Designing an antibody against a DUF6972 protein

The target is a DUF6972 domain-containing protein from Cyanophyceae, possibly just one domain of it: MSLENLARNDQRYIDRHLRGTQQMQRELSRTGSADVFVDEAMLRWVEQKLLQNVIFTGRVRGADQYGYLFNDVIGYRIDLKGSEIPLCYGELKIKDGRYHAIPRTKASY

The starting binder is an antibody Fv: VH: QVQLKESGPGLVAPSQSLSITCTVSGFSLTNHVVNWIRQPPGKGLEWLGMIVVAGGTTYNSALKSRLSITKDNSKSQVFLKMNSLQTDDTARYYCAREANDEFAREAFDYWGQGTLVTVSA VL: DIQMTQTTSSLSASLGDRVTISCRASHDIDGELNWYQQKPDGTLKLLIYYASSLDSGVPSRFSGSGSGTDYSLTISNLEQEDVATYFCQQRYTWVATFGGGTKLEIK

This is the structural model for those sequences.
Amino acid sequence: MSLENLARNDQRYIDRHLRGTQQMQRELSRTGSADVFVDEAMLRWVEQKLLQNVIFTGRVRGADQYGYLFNDVIGYRIDLKGSEIPLCYGELKIKDGRYHAIPRTKASY
Amino acid sequence: QVQLKESGPGLVAPSQSLSITCTVSGFSLTNHVVNWIRQPPGKGLEWLGMIVVAGGTTYNSALKSRLSITKDNSKSQVFLKMNSLQTDDTARYYCAREANDEFAREAFDYWGQGTLVTVSA
Amino acid sequence: DIQMTQTTSSLSASLGDRVTISCRASHDIDGELNWYQQKPDGTLKLLIYYASSLDSGVPSRFSGSGSGTDYSLTISNLEQEDVATYFCQQRYTWVATFGGGTKLEIK
């Protein structure tokens, strides 16, 4: 399916998945972990790959989601102690005509 | 199936301490922040504080000296304690969880029914 | 702390009406505003998060709008089940602050 006429989501949703942002730090403090891309270039690349190669994985709380397991590390899950685990699954979430990408270990439900 | 239920003493004398337990089911306290809110009869909602996943707390600044929130993840329970009660602490006390999905984070997506606490001599 | 003001404390309307409930913040809250519905029995439900996003299962006749300091909740095609008190809540800061509530009644 072509995902024409979609716009990137509000910056807050994108920033949550970038290392060192206020949104990332707020998430880490509140939930005990944060999922971040290796850098902004990887985030942008994963966004474009997912927009081109959509595999629908479901609808969660009113958002359509698509995902792909990449061959390489695209991000990390950081905990409060600063430990990191690699993430290779990219997920695109779409609601209200807007999208953003999330690095994960597997599809969310 | 997500449920929160408050259990409190009902009637408490002034100057005593209040203890309320929020028992949760259908989700894990290791995945969701829990908040406490109260509502005096005929009045609006007043946020009291929260306990985040790892156990850190933040309180309403006007009440901070009298409040303590703790939890036991293995028992699926969150505890509110309030010291030095006065009659104007009479209210319905609620616990609420925060959503943890990508979009609705920090909103209170499920609430308990509330428990009435009356502070009276 | 950020203060939240709902200047209308009660509102009467007829079935089928469109009503709008206002909420004002003392500081710019960048859309970090939620709306809750409290039924007469005291039960609370999330309606809208981040100013305009409907929570799952909320009827489409509810909508939210606003930015900066000024926000509103609109209910179109009012139904009897919409009799409730509506609270706005900011979450821009670590603390949460509620508006005073707007009680909606059917005349």

The site is rich in positive charge. Its helices present Arg12, Arg16, Arg26 and Arg30 alongside Tyr13 and His17, its strands add Lys93, Lys95 and His100, and a loop carries Arg61.

Antibody residues take the prefix H: or L: for the heavy or light chain and are numbered sequentially along each; target residues have no prefix. Each variant is made from the best design so far, the template. All structures and changes in binding are computed, not measured.

Is the interaction likely to be reinforced by changing H:arginine 105 to phenylalanine, in CDR-H3? Prediction: yes, likely reinforced. The arginine forms a salt bridge with Glu27 but lies against the equally positive Arg16. Phenylalanine touches both and also reaches Arg30 and Thr31. Less repulsion and broader packing probably outweigh the lost bridge. This variant becomes the template.

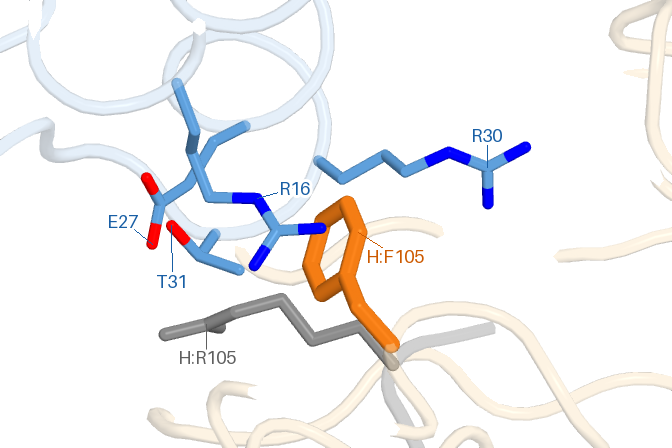
H:arginine 105 (gray) to phenylalanine (orange), with the target's Arg16, Glu27, Arg30 and Thr31 in blue. Dashes in these pictures mark polar contacts in a single prediction; the text counts only contacts that most of the models share.

True or false: H:phenylalanine 105 to histidine, H:tyrosine 110 to lysine and L:leucine 54 to tyrosine would together boost affinity. Prediction: false; affinity goes down. The smaller, more polar histidine packs against Arg16 alone, and L:Tyr54, in CDR-L2, loses the backbone hydrogen bond to Lys95. Either loss could matter, while H:110 makes no lasting contact before or after.

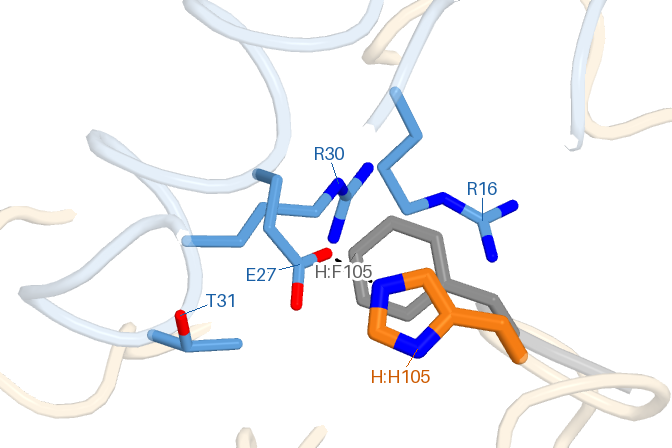
H:phenylalanine 105 to histidine, with Arg16, Glu27, Arg30 and Thr31.

Say we change H:glutamate 102 to aspartate, in CDR-H3. Gain, loss or no real change in binding? Prediction: no real change. The shorter acid gives up a salt bridge to Arg104 but avoids the negative Glu27. It keeps the bridge to Arg16 and hydrogen bonds to His17 and His100, which may be why either acid serves. The template keeps glutamate.

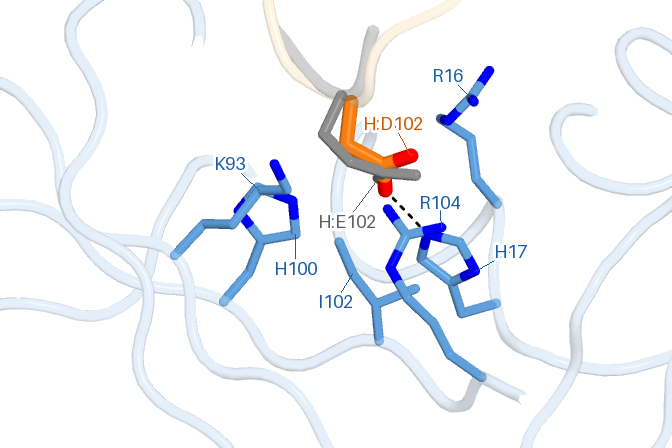
H:glutamate 102 to aspartate, with Arg16, His17, His100 and Arg104.

Compared with the template, does H:valine 52 to threonine improve binding? Prediction: no, binding declines. Both side chains rest against Arg30 from CDR-H2, but neighboring H:Val53 stops packing there, and H:Glu102 loses a backbone hydrogen bond to Arg16. A hydroxyl may suit the hydrocarbon stretch of Arg30 less well than a methyl does.

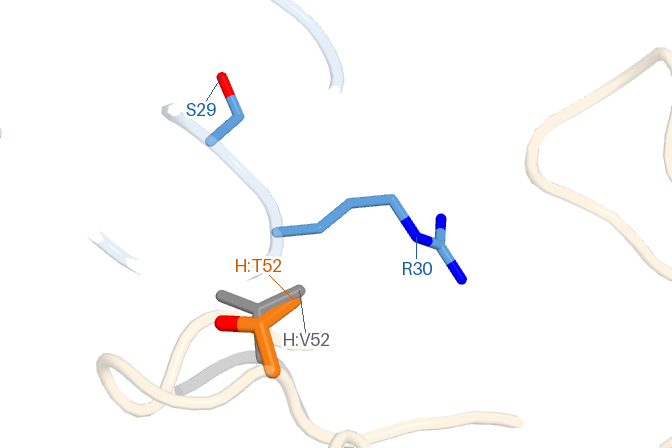
H:valine 52 to threonine, with Ser29 and Arg30.

Does L:glycine 31 to serine leave the target bound more firmly? Prediction: no, about as firmly. This CDR-L1 glycine only grazes Arg12, and serine finds no stable partner, so the position seems peripheral. Glycine stays.

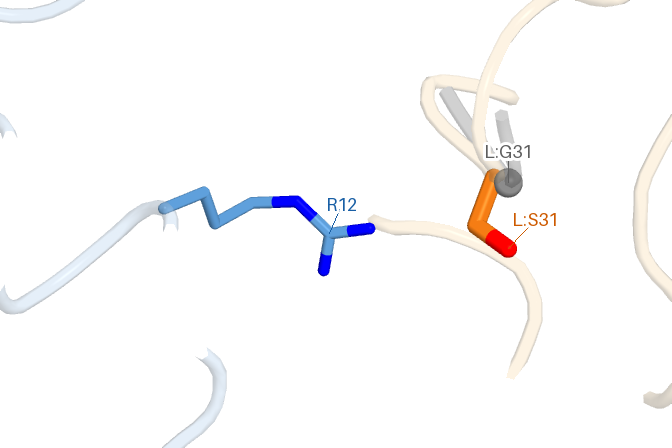
L:glycine 31 to serine, with Arg12.

How would you rate H:glutamate 102 to aspartate combined with L:glutamate 32 to serine and L:alanine 96 to histidine? Prediction: beneficial, most likely. The aspartate still holds Arg16, His17 and His100. L:Ser32 gives up a salt bridge to Arg26, and L:His96, in CDR-L3, brushes Arg26 and Arg30. Aspartate alone is neutral, which points to the light-chain substitutions or the combination, though the contacts offer no clear explanation. All three enter the template.

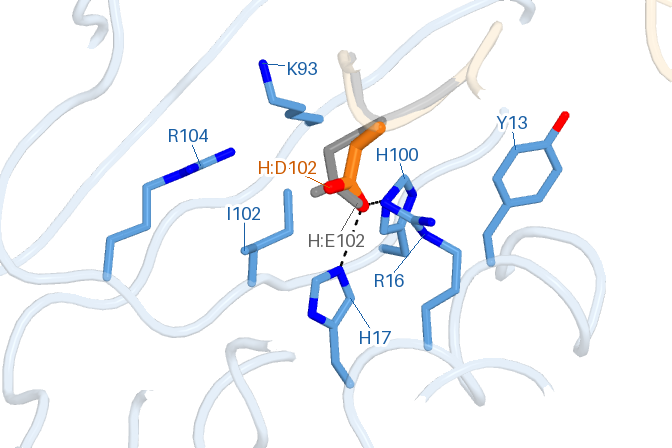
H:glutamate 102 to aspartate, with Tyr13, Arg16, His17, Lys93, His100 and Ile102.

Is the interaction likely to be reinforced by H:valine 53 to leucine? Prediction: no, likely undermined. Leucine keeps valine's backbone hydrogen bond with Arg30 and its packing against Thr31, but H:Val33 loses touch with Arg30. The longer side chain may unsettle the fit around that arginine.

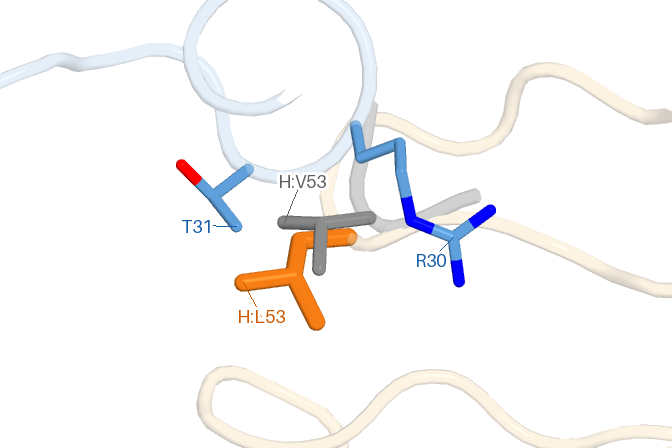
H:valine 53 to leucine, with Arg30 and Thr31.

True or false: H:phenylalanine 103 to leucine with L:arginine 91 to phenylalanine would boost affinity. Prediction: true, affinity goes up. In CDR-H3, leucine stays against Ala63 and Lys93, trades packing with Tyr13, Lys95 and His100 for Val60 and Arg61, and gains a backbone hydrogen bond to Tyr13. In CDR-L3, phenylalanine keeps the backbone bond to Arg26 while removing a positive charge beside it. Better fit, less repulsion or both may be responsible. The pair is carried forward.

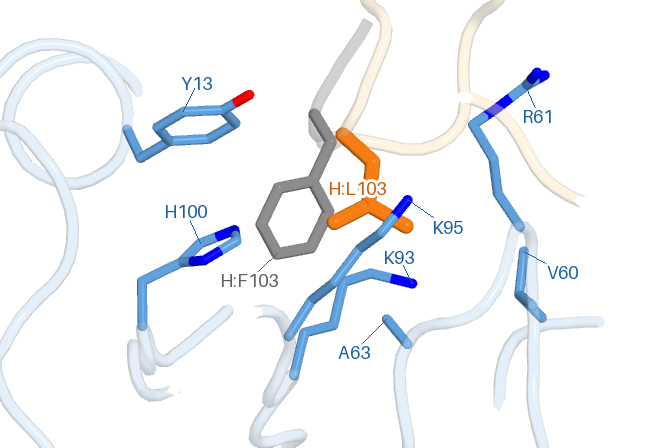
H:phenylalanine 103 to leucine, with Tyr13, Val60, Arg61, Ala63 and Lys93.

Say we change H:aspartate 102 to isoleucine. Gain, loss or no real change? Prediction: a large loss. Aspartate pairs with Arg16 and hydrogen bonds to His17, neither of which a hydrocarbon side chain can do. That is a plausible cause, but this variant's modelled structure is too uncertain to show what replaces those contacts.

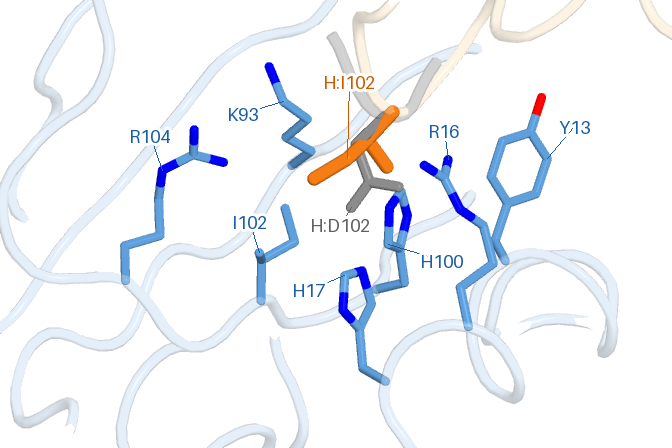
H:aspartate 102 to isoleucine, with Arg16, His17, His100 and Ile102.

Does H:phenylalanine 105 to leucine with L:tyrosine 49 to glycine improve on the template? Prediction: no, binding declines sharply. The phenylalanine ring now lies against Arg12, Tyr13 and Arg16, whereas leucine retains only Arg16. Glycine removes the framework tyrosine's packing with Arg61 and its hydrogen bond to Lys95, and H:Asp101 switches its salt bridge from Arg61 to Lys93. Losing either ring could be costly.

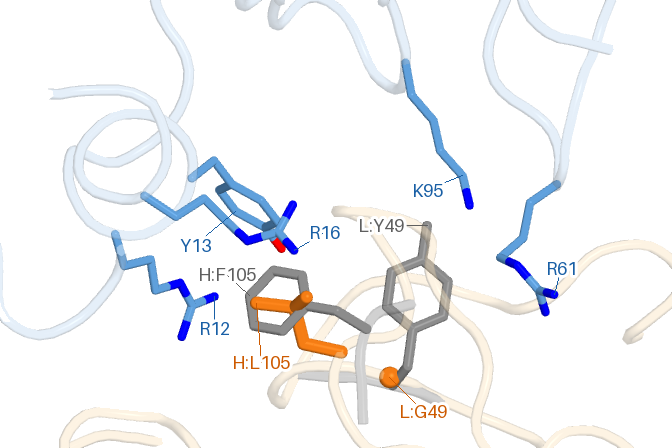
H:phenylalanine 105 to leucine and L:tyrosine 49 to glycine, with Arg12, Tyr13, Arg16, Arg61 and Lys95.

Is the target held more firmly after H:alanine 99 to tyrosine and L:phenylalanine 91 to valine? Prediction: no, far less firmly. Where the CDR-H3 alanine skims Arg61, tyrosine packs against it and adds a hydrogen bond. However, H:Leu103 loses Val60 and Arg61, and H:Ala104 loses Arg61 too. The bulky ring may displace its neighbors, although valine could also contribute despite keeping the backbone bond to Arg26.

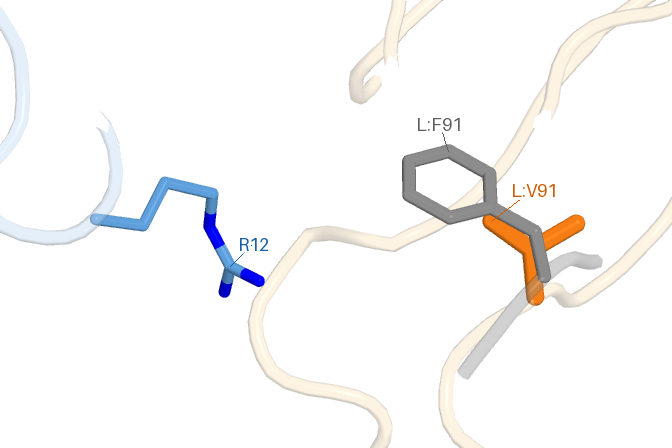
L:phenylalanine 91 to valine, with Arg12.

How does L:aspartate 30 to asparagine rate? Prediction: neutral, most likely. The uncharged amide drops a salt bridge from CDR-L1 to Arg12 and gains nothing in return, suggesting that this bridge adds little. The template keeps aspartate.

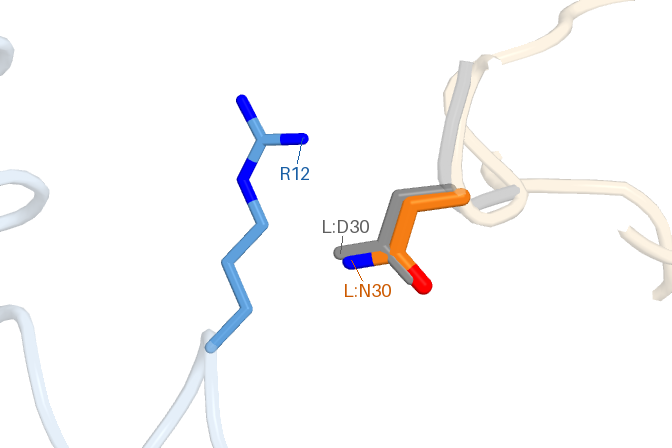
L:aspartate 30 to asparagine, with Arg12.

Are H:valine 53 to alanine and L:aspartate 55 to threonine likely to reinforce the interaction? Prediction: no, they likely undermine it badly. Alanine preserves the contacts with Arg30 and Thr31. Threonine, in CDR-L2, loses a salt bridge to Arg61, and H:Leu103 comes away from Val60 and Arg61. A looser grip on Arg61 is a reasonable suspect, but neither substitution is tested alone.

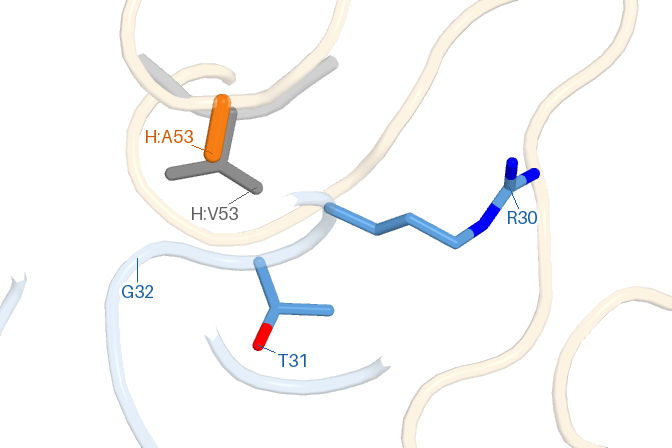
H:valine 53 to alanine, with Arg30, Thr31 and Gly32.

True or false: L:tyrosine 50 to leucine with L:tryptophan 94 to phenylalanine would boost affinity. Prediction: false; affinity stays about level. Leucine, in CDR-L2, lets go of Asp10 but still covers Arg12 and Tyr13. Phenylalanine, in CDR-L3, lets go of Ser29 but still covers Arg26 and Arg30. The remaining packing appears sufficient, and the template is unchanged.

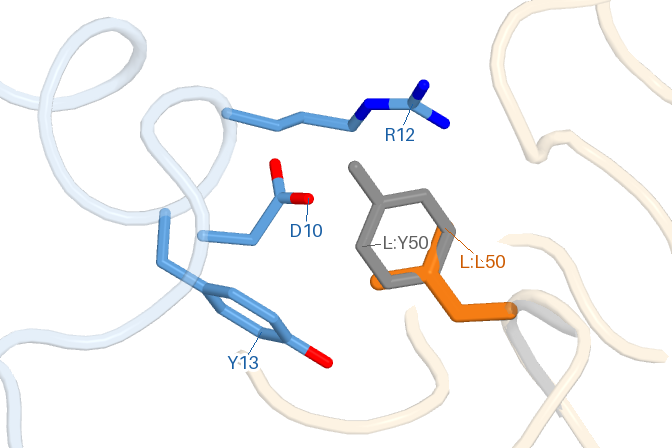
L:tyrosine 50 to leucine, with Asp10, Arg12 and Tyr13.

Say we introduce H:glutamate 106 to glutamine and L:tyrosine 50 to glutamine. Gain, loss or no real change? Prediction: loss. The CDR-H3 glutamate forms salt bridges with Arg26 and Arg30, which glutamine replaces with a hydrogen bond to Arg26. L:Gln50 bonds to Arg12 instead of Asp10, while H:Phe105 and L:Ser32 lose their hold on Arg12. The missing charge, the rearrangement or both may be to blame.

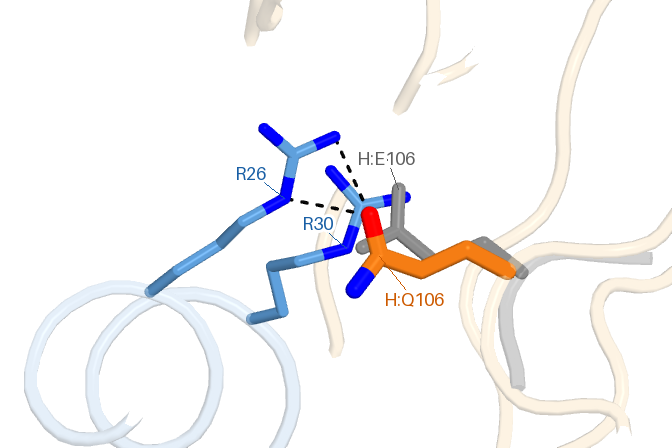
H:glutamate 106 to glutamine, with Arg26 and Arg30.

Compared with the template, does L:aspartate 55 to glutamate with L:phenylalanine 91 to tyrosine improve binding? Prediction: no, binding is on a par. Glutamate keeps the salt bridge to Arg61 and adds packing, and tyrosine keeps the backbone bond to Arg26. An acid and an aromatic ring are both conserved, which probably explains the tie. Neither substitution is adopted.

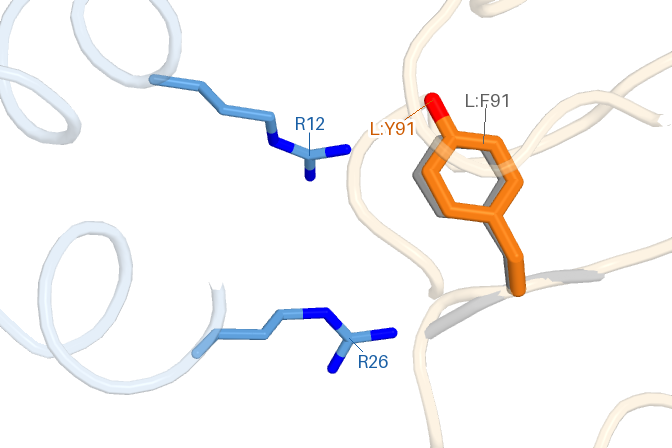
L:phenylalanine 91 to tyrosine, with Arg12 and Arg26.

The best design overall carries H:Asp102, H:Leu103, H:Phe105, L:Ser32, L:Phe91 and L:His96, and is predicted to bind far better than the starting antibody.

Its sequence is: VH: QVQLKESGPGLVAPSQSLSITCTVSGFSLTNHVVNWIRQPPGKGLEWLGMIVVAGGTTYNSALKSRLSITKDNSKSQVFLKMNSLQTDDTARYYCAREANDDLAFEAFDYWGQGTLVTVSA VL: DIQMTQTTSSLSASLGDRVTISCRASHDIDGSLNWYQQKPDGTLKLLIYYASSLDSGVPSRFSGSGSGTDYSLTISNLEQEDVATYFCQQFYTWVHTFGGGTKLEIK

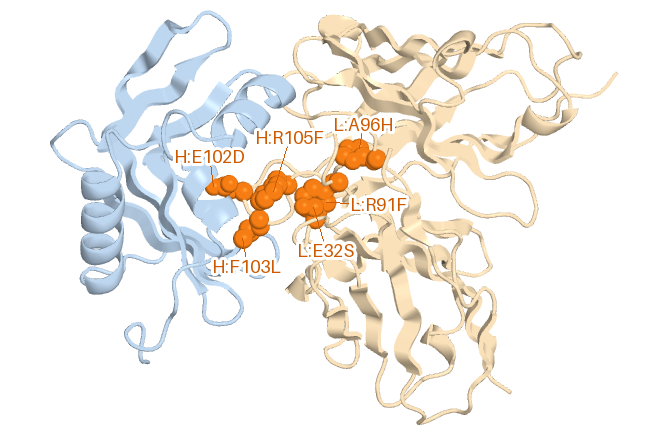
The final complex, with the target in pale blue, the binder in pale orange and the substituted side chains as orange spheres.

Against this target, the predictions favor well-placed acids. The clearest case is H:102, facing Arg16 and His17, where aspartate or glutamate serves and isoleucine does not. Combined substitutions also suggest keeping glutamate at H:106 for Arg26 and Arg30, and either acid at L:55 for Arg61. The acids at L:30 and L:32 appear dispensable.

Between these charges, the predictions favor uncharged packing: phenylalanine at H:105 and valines at H:52 and H:53, by Arg30 and Thr31. With less certainty, since they change only in combination, they favor leucine at H:103, an aromatic ring at L:91, tyrosine at L:49 and a small residue at H:99. L:50 and L:94 tolerate somewhat smaller hydrophobic side chains. The things to avoid are arginines facing Arg16 or Arg26, a polar group at H:52, extra length at H:53, and substitutions that crowd or strip away the contacts around Arg61.